Target: DNA starvation/stationary phase protection protein from Bacteroidota.

Target sequence: MNYLGLSRKEMAKTVDLLNDLLSNYHIYYQNLRNYHWNVEGKAFFDLHEQFEALYDDAKLKIDEIAERILTLRLRPVSKMSAYLERAEIKEAEITTNEMAMAETVLDNHRVLIANMREVIRAAGKVEDEGTIDMIGGFLGSLEKASWMLDAWHARKEAHATA

Starting minibinder: GGEFLRELKEEIYEELREVAEEEPDPEERAALLEVADRIRDTEQLSIPFLVGWAMVLRAFAETTRDEEAAEKLESMAERFRAAARRYLEERR

Structure prediction before any mutation:
Amino acid sequence: MNYLGLSRKEMAKTVDLLNDLLSNYHIYYQNLRNYHWNVEGKAFFDLHEQFEALYDDAKLKIDEIAERILTLRLRPVSKMSAYLERAEIKEAEITTNEMAMAETVLDNHRVLIANMREVIRAAGKVEDEGTIDMIGGFLGSLEKASWMLDAWHARKEAHATA
Amino acid sequence: GGEFLRELKEEIYEELREVAEEEPDPEERAALLEVADRIRDTEQLSIPFLVGWAMVLRAFAETTRDEEAAEKLESMAERFRAAARRYLEERR
């Protein structure tokens, strides 16, 4: 039992899922940087700025997840190779196709959102309201960001000129 | 600060509703109103949201056939983008 009133045994599942989230966030973060560097053409003004805004936000959330794991008196996964092995999100291929980029980022959002819901459920079983509050905020924020990118993608796709 | 961003959001919401109300195509009008409602309902004004709303509004501006509506949509997008840049500068 640590000074939060939680045991290592009780927190094991929640922290395992937080380490999965941390790993997915690292790959997502790098995919956004890849796209920020490689986006071209008319979408450059919008997607270049949006991908940067998203990866700056991801960087902050990566820190918060790692610090939460430390706060729970456990250790965050800290090696790039371990992130690649654990993550469901895969490294994006290099492309200049803005529609493909948006589709990949939207899929990354789906994976992150699902992982966040798993964390919330596990944290709830052990009354870890601190983790629920933090991840619940991330979830709401990411759902809105996903909607905006999806709206952009849907509008561009619907009005694509042959 | 925060009051400036809140006032900007409200101004753009009202302007976007006016553009939507002038749109004769009911499907296009509904799409514009959905964007307006989402902007109104966003309580937190962060950089990803400001840049994201600018991005969505530019997609509409680029695909709208009414030149006057397109100009208004582009202006709204630039105002959100400019606000995002100011916000980043203030954090320095």

All structures and binding outcomes here are computed predictions, and none comes from an assay.

## Variant 1: Ala59Gln

Problem: Ala59, in the binder's third helix, rests against the target's Arg155 and Lys156. Rate Ala59Gln against the starting design: does it help, hurt or make no difference?

Solution: It hurts predicted binding, so Ala59 stays. Gln59 touches the target's Trp152 and Arg155 and hydrogen-bonds to the Trp152 backbone. However, binder Glu62 loses its salt bridge to target Lys156, and binder Met55 and Val56 lose hydrophobic contacts. The longer side chain probably disturbs a close fit.

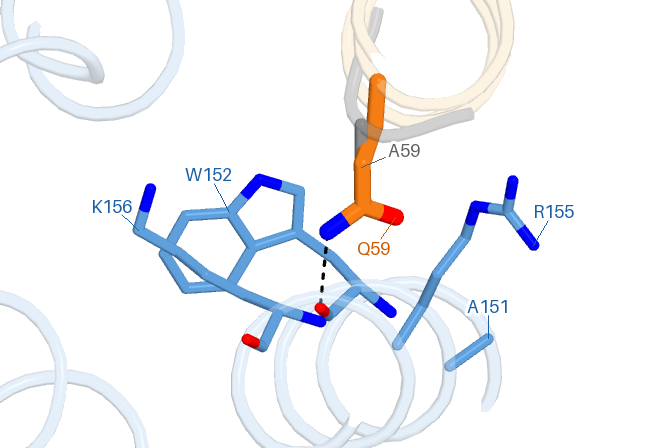
Ala59Gln beside target Ala151, Trp152, Arg155 and Lys156, with the old side chain gray, the new one orange and target residues blue. Each close-up shows one of several predicted models, with close polar atoms joined by dashes; the text goes by what most predictions agree on, which may be fewer bonds.

## Variant 2: Thr63Trp

Problem: Further along the third helix, Thr63 hydrogen-bonds to the target's Arg155 and touches His159. Does the binder bind better with Thr63Trp?

Solution: No, it is predicted to bind worse, and the swap is dropped. Trp63 lies against the target's His159 and Ala162 but makes no hydrogen bond to Arg155. The added surface apparently cannot replace the threonine hydroxyl.

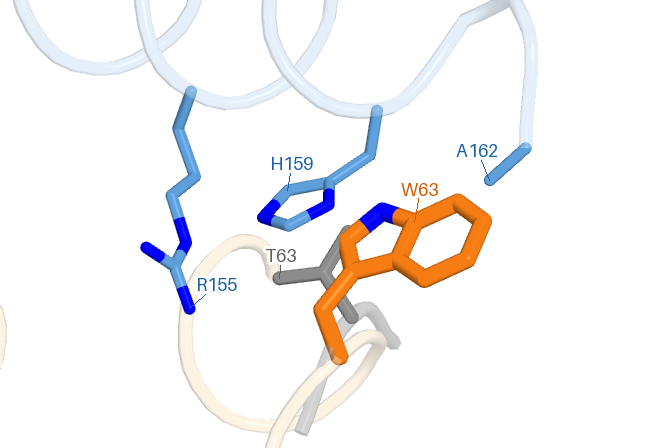
Thr63Trp with target Arg155, His159 and Ala162.

## Variant 3: Phe60Glu

Problem: Phe60, also in the third helix, lies against the target's Arg155. Would the Phe60Glu variant bind more tightly or more loosely than the running best?

Solution: Far more loosely, according to the prediction, so Phe60 stays. Glu60 forms a salt bridge with Arg155, while binder Ala59 loses touch with that residue. An aromatic ring can cover an arginine's flat, charged end, and may suit this spot better than a carboxylate that must shed water to pair with it.

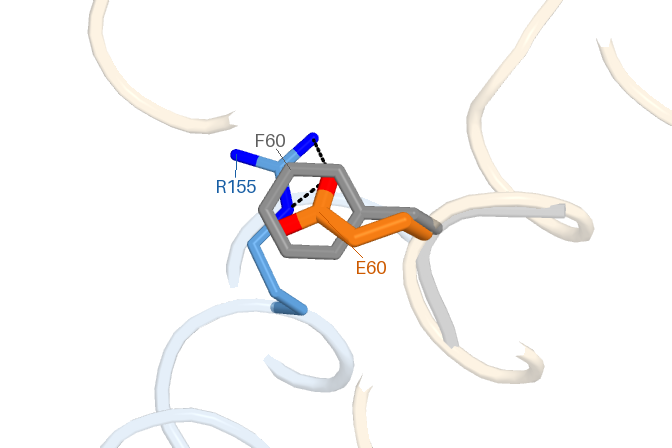
Phe60Glu with target Arg155.

## Variant 4: Ile47Gly

Problem: Ile47, early in the third helix, only grazes the target's Ala53. Does Ile47Gly cost anything in binding?

Solution: No cost is predicted, but no gain either, and the running best is unchanged. Gly47 is just as marginally in contact with Ala53, which suggests that this side chain contributes little.

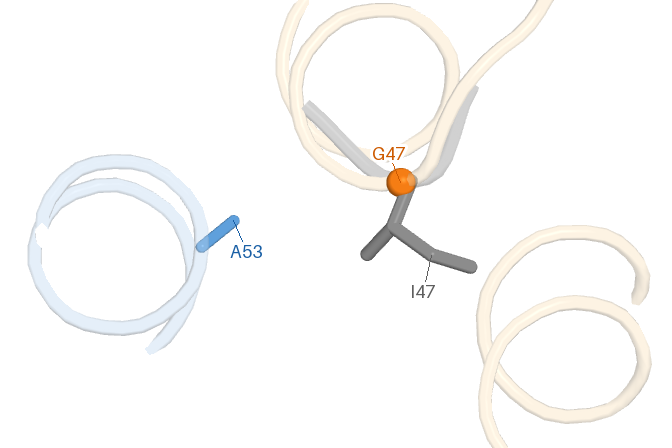
Ile47Gly with target Ala53.

## Variant 5: Phe60Ala

Problem: Suppose the running best acquires Phe60Ala, trimming the ring that lies against the target's Arg155 to a methyl group. Which way would binding move?

Solution: Downward, in the prediction, so the swap is rejected. Ala60 still touches Arg155 but offers much less surface. Both replacements point to the ring's value, and the larger loss with glutamate suggests a further penalty for placing a charge here.

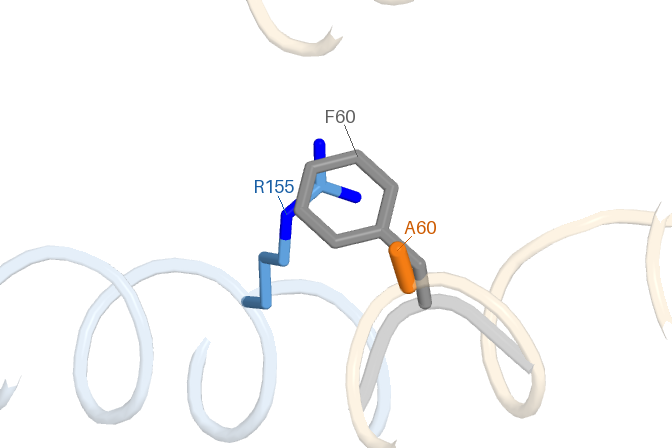
Phe60Ala with target Arg155.

## Variant 6: Arg38Phe

Problem: Arg38, in the binder's second helix, leans on the target's Trp147. Is Arg38Phe helpful, harmful or neutral?

Solution: It is predicted to help, and this variant becomes the running best. Phe38 keeps the Trp147 contact and also reaches the target's Lys144 and Met148. A nonpolar ring likely suits the surface formed by tryptophan, methionine and the lysine's hydrocarbon stem. Removing a positive charge near Lys144 may also contribute.

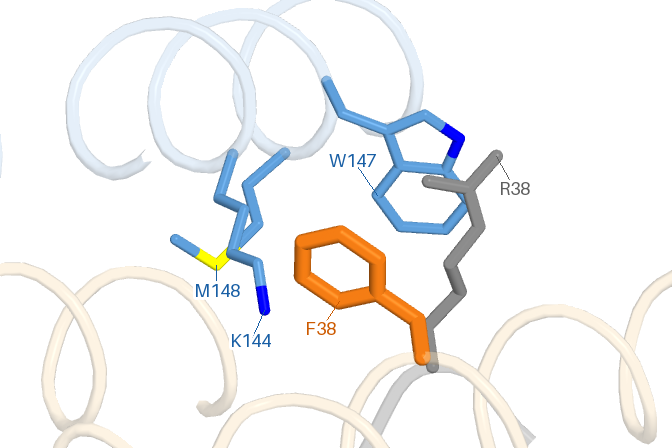
Arg38Phe with target Lys144, Trp147 and Met148.

## Variant 7: Glu34Asp

Problem: One turn earlier in the second helix, Glu34 also touches the target's Trp147. Is binding better with Glu34Asp?

Solution: No, predicted binding is about the same, and Glu34 stays. The shorter Asp34 keeps the charge but hardly reaches Trp147, so that contact seems to matter little.

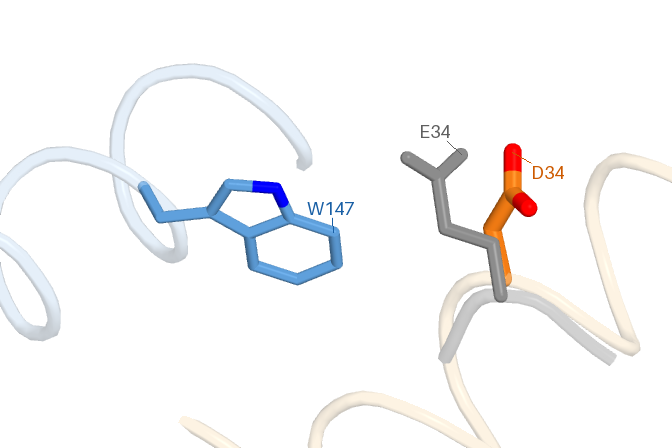
Glu34Asp with target Trp147.

## Variant 8: Met55Tyr

Problem: Met55, midway along the third helix, nestles among the target's Asp46, Gln50, Leu149 and Trp152. Does Met55Tyr make binding tighter or looser than in the running best?

Solution: Much looser, by prediction, and the swap is discarded. Tyr55 keeps those neighbors, adds the target's Met148, and hydrogen-bonds to Gln50 and the Leu149 backbone. Meanwhile, binder Arg58 fits less closely against target Asp46, and binder Arg85 loses its salt bridge to target Glu49. Despite its new bonds, the rigid, polar-tipped ring probably strains a pocket that flexible methionine fills comfortably.

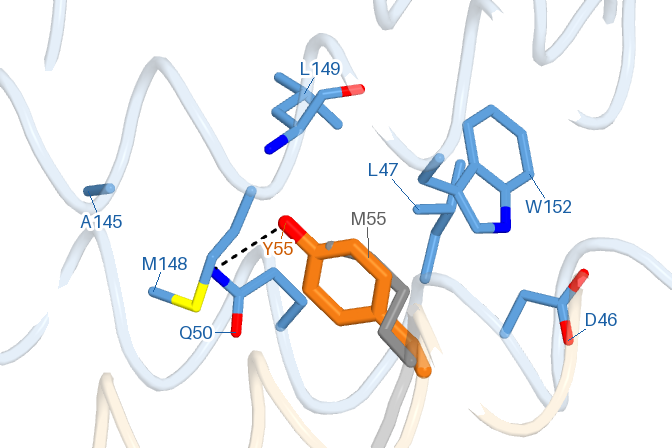
Met55Tyr with target Asp46, Leu47, Gln50, Ala145, Met148, Leu149 and Trp152.

## Variant 9: Arg81Gln

Problem: Arg81, in the binder's fourth helix, touches the target's Glu49 and forms a salt bridge with it. Is there a price in binding for Arg81Gln?

Solution: No, computed binding holds about level, and the running best keeps Arg81. Gln81 stays against Glu49 and hydrogen-bonds to it. A neutral polar partner appears to serve about as well as a charged one here.

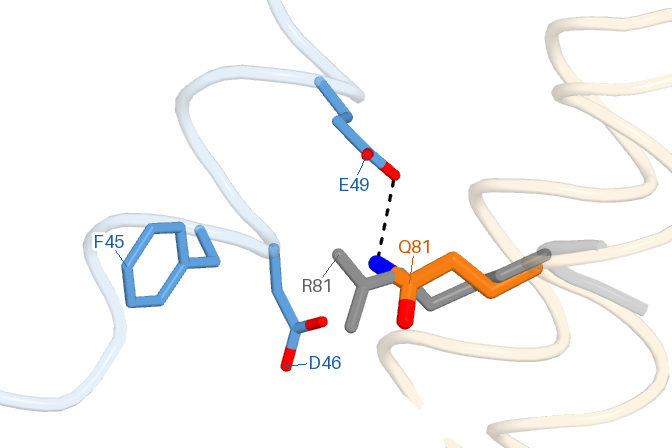
Arg81Gln with target Phe45, Asp46 and Glu49.

## Variant 10: Pro48Phe

Problem: Pro48, near the start of the third helix, sits against the target's Ala53 and Asp57. If the running best acquires Pro48Phe, where does binding go?

Solution: Probably nowhere: the prediction stays flat, and the swap is not kept. Phe48 retains Ala53, leaves Asp57, and reaches the target's Leu54, Ala145 and Met148. Binder Gln44 and Phe49 lose their contacts with target Ser141, and binder Trp53 parts from Met148. The large ring may displace about as much as it adds.

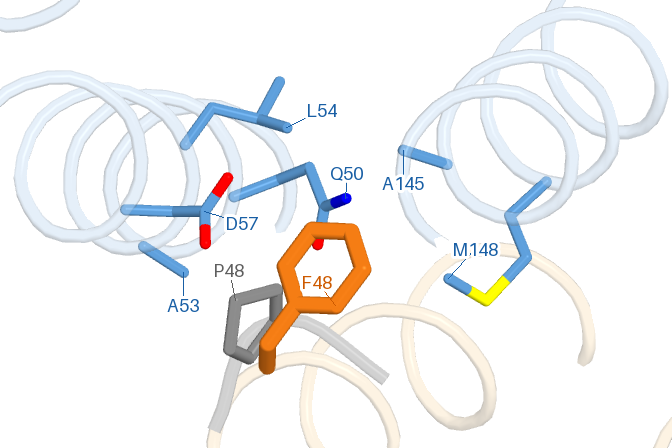
Pro48Phe with target Gln50, Ala53, Leu54, Asp57, Ala145 and Met148.

## Variant 11: Thr63Leu

Problem: Binder Thr63 still hydrogen-bonds to the target's Arg155 and touches His159. How would you rate Thr63Leu: a help, a hindrance or neutral?

Solution: A hindrance to predicted binding, so Thr63 stays. Leu63 keeps the His159 contact but cannot hydrogen-bond to Arg155. Binder Gln44 and Arg85 also lose polar links to target Ser141 and Glu49. Leucine and tryptophan both give up the Arg155 bond, making it the likely common cause.

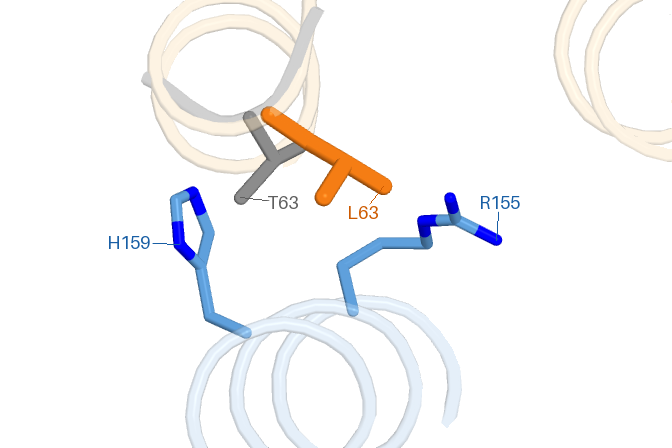
Thr63Leu with target Arg155 and His159.

## Variant 12: Glu43Lys

Problem: Glu43, in the loop before the third helix, just brushes the target's Lys144. Does the charge reversal Glu43Lys improve binding?

Solution: No, the computed result is much the same, and Glu43 remains. Lys43 makes no lasting contact with the target. This position is probably too peripheral for its charge to matter much.

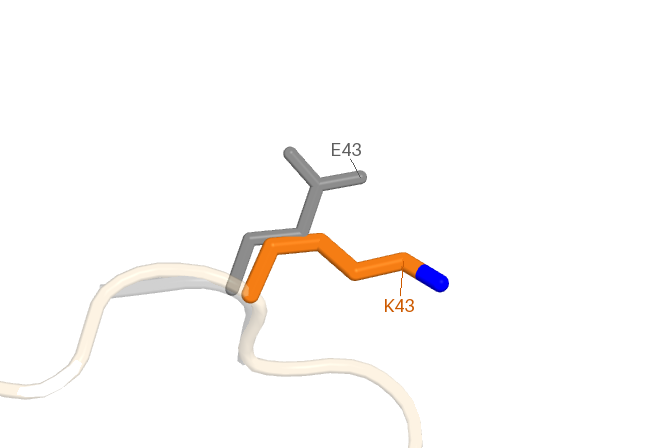
Glu43Lys, with no target residue close enough to be drawn.

## Variant 13: Val51Thr

Problem: Val51, in the third helix, touches the target's Glu49, Gln50 and Ala53. Compared with the running best, does the Val51Thr variant hold the target more tightly or more loosely?

Solution: More tightly, in the prediction, and it becomes the running best, with Phe38 retained. Thr51 trades those nonpolar contacts for a hydrogen bond to Gln50, and the backbone of binder Pro48 now bonds to Gln50 too. Threonine has nearly valine's shape, so it likely supplies a polar partner without crowding.

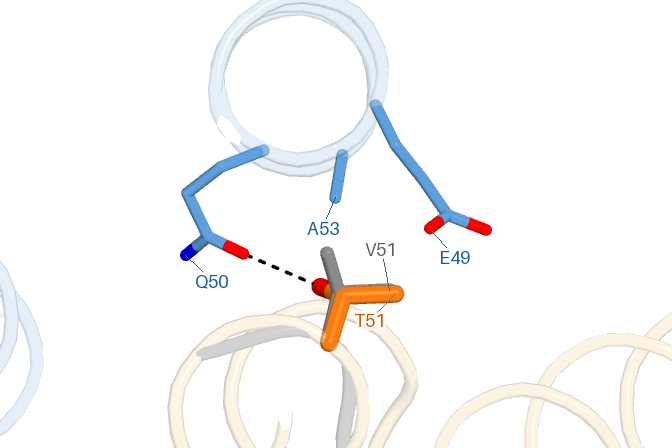
Val51Thr with target Glu49, Gln50 and Ala53.

## Variant 14: Arg58Lys

Problem: Arg58, in the third helix, lies against the target's Asp46 and forms a salt bridge with it. Does Arg58Lys give up any binding?

Solution: No, predicted binding roughly holds, and Arg58 stays. Lys58 leaves Asp46 for the target's Phe45. Binder Met55 shifts from Asp46 toward target Leu47 and Met148, and binder Gln44 switches its hydrogen bond from target Ser141 to Lys144. Either these changes balance or the salt bridge is worth little.

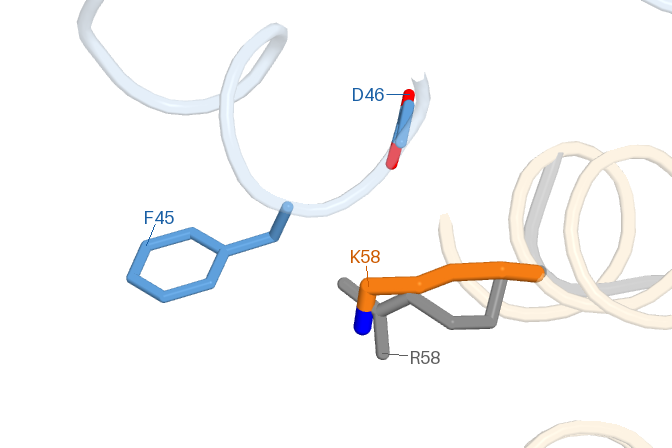
Arg58Lys with target Phe45 and Asp46.

## Variant 15: Pro48Val

Problem: Binder Pro48 now touches the target's Ala53 and Asp57, and its backbone hydrogen-bonds to Gln50. In which direction would Pro48Val move binding?

Solution: Upward, by prediction, and the swap is kept. Val48 preserves all those contacts and adds the target's Leu54, while binder Met55 gains contact with target Met148. Valine seems to reach the hydrophobic patch without the displacement seen with phenylalanine, although that swap was made before Thr51 was present.

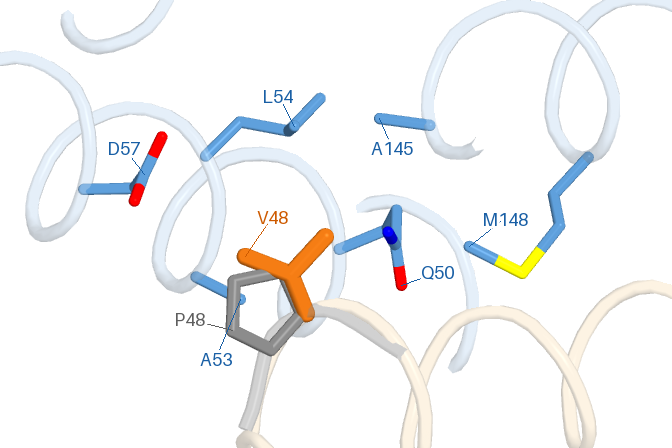
Pro48Val with target Gln50, Ala53, Leu54, Asp57, Ala145 and Met148.

## What this target wants

The best design overall combines Arg38Phe, Val51Thr and Pro48Val. It has a confidently modelled interface and is predicted to bind far better than the starting design.

Final sequence: GGEFLRELKEEIYEELREVAEEEPDPEERAALLEVADFIRDTEQLSIVFLTGWAMVLRAFAETTRDEEAAEKLESMAERFRAAARRYLEERR

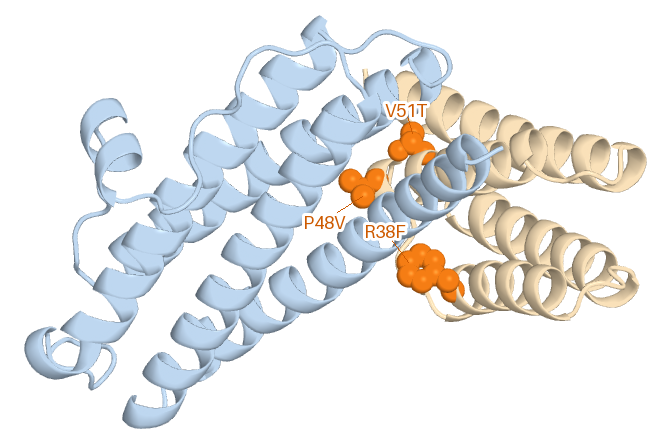
The final complex, with the target pale blue, the binder pale orange and the side chains that differ from the start as orange spheres.

The binder's third helix carries most of the modelled interface. The predictions favor nonpolar side chains sized to their sites: an aromatic ring at binder position 38, in the second helix, against target Trp147 and Met148; compact valine at 48 beside target Leu54; and flexible methionine at 55 beside target Leu149 and Trp152. Binder Phe49, Trp53 and Val56 also cover Met148, though no variant tests them.

Around the target's Gln50 and Arg155, the predictions favor small hydrogen-bonding side chains, namely binder Thr51 and Thr63. Near Arg155 they also favor a small residue at binder position 59 and a ring at 60. Binder positions 34, 43, 47, 58 and 81 tolerate the swaps tried, with no clear predicted gain.

The changes to avoid in the binder are tyrosine at 55, glutamine at 59, and loss of the ring at 60 or the hydroxyl at 63. The largest predicted losses, Met55Tyr and Phe60Glu, both add polar bonds, so a new bond appears worthwhile only when the surrounding fit survives.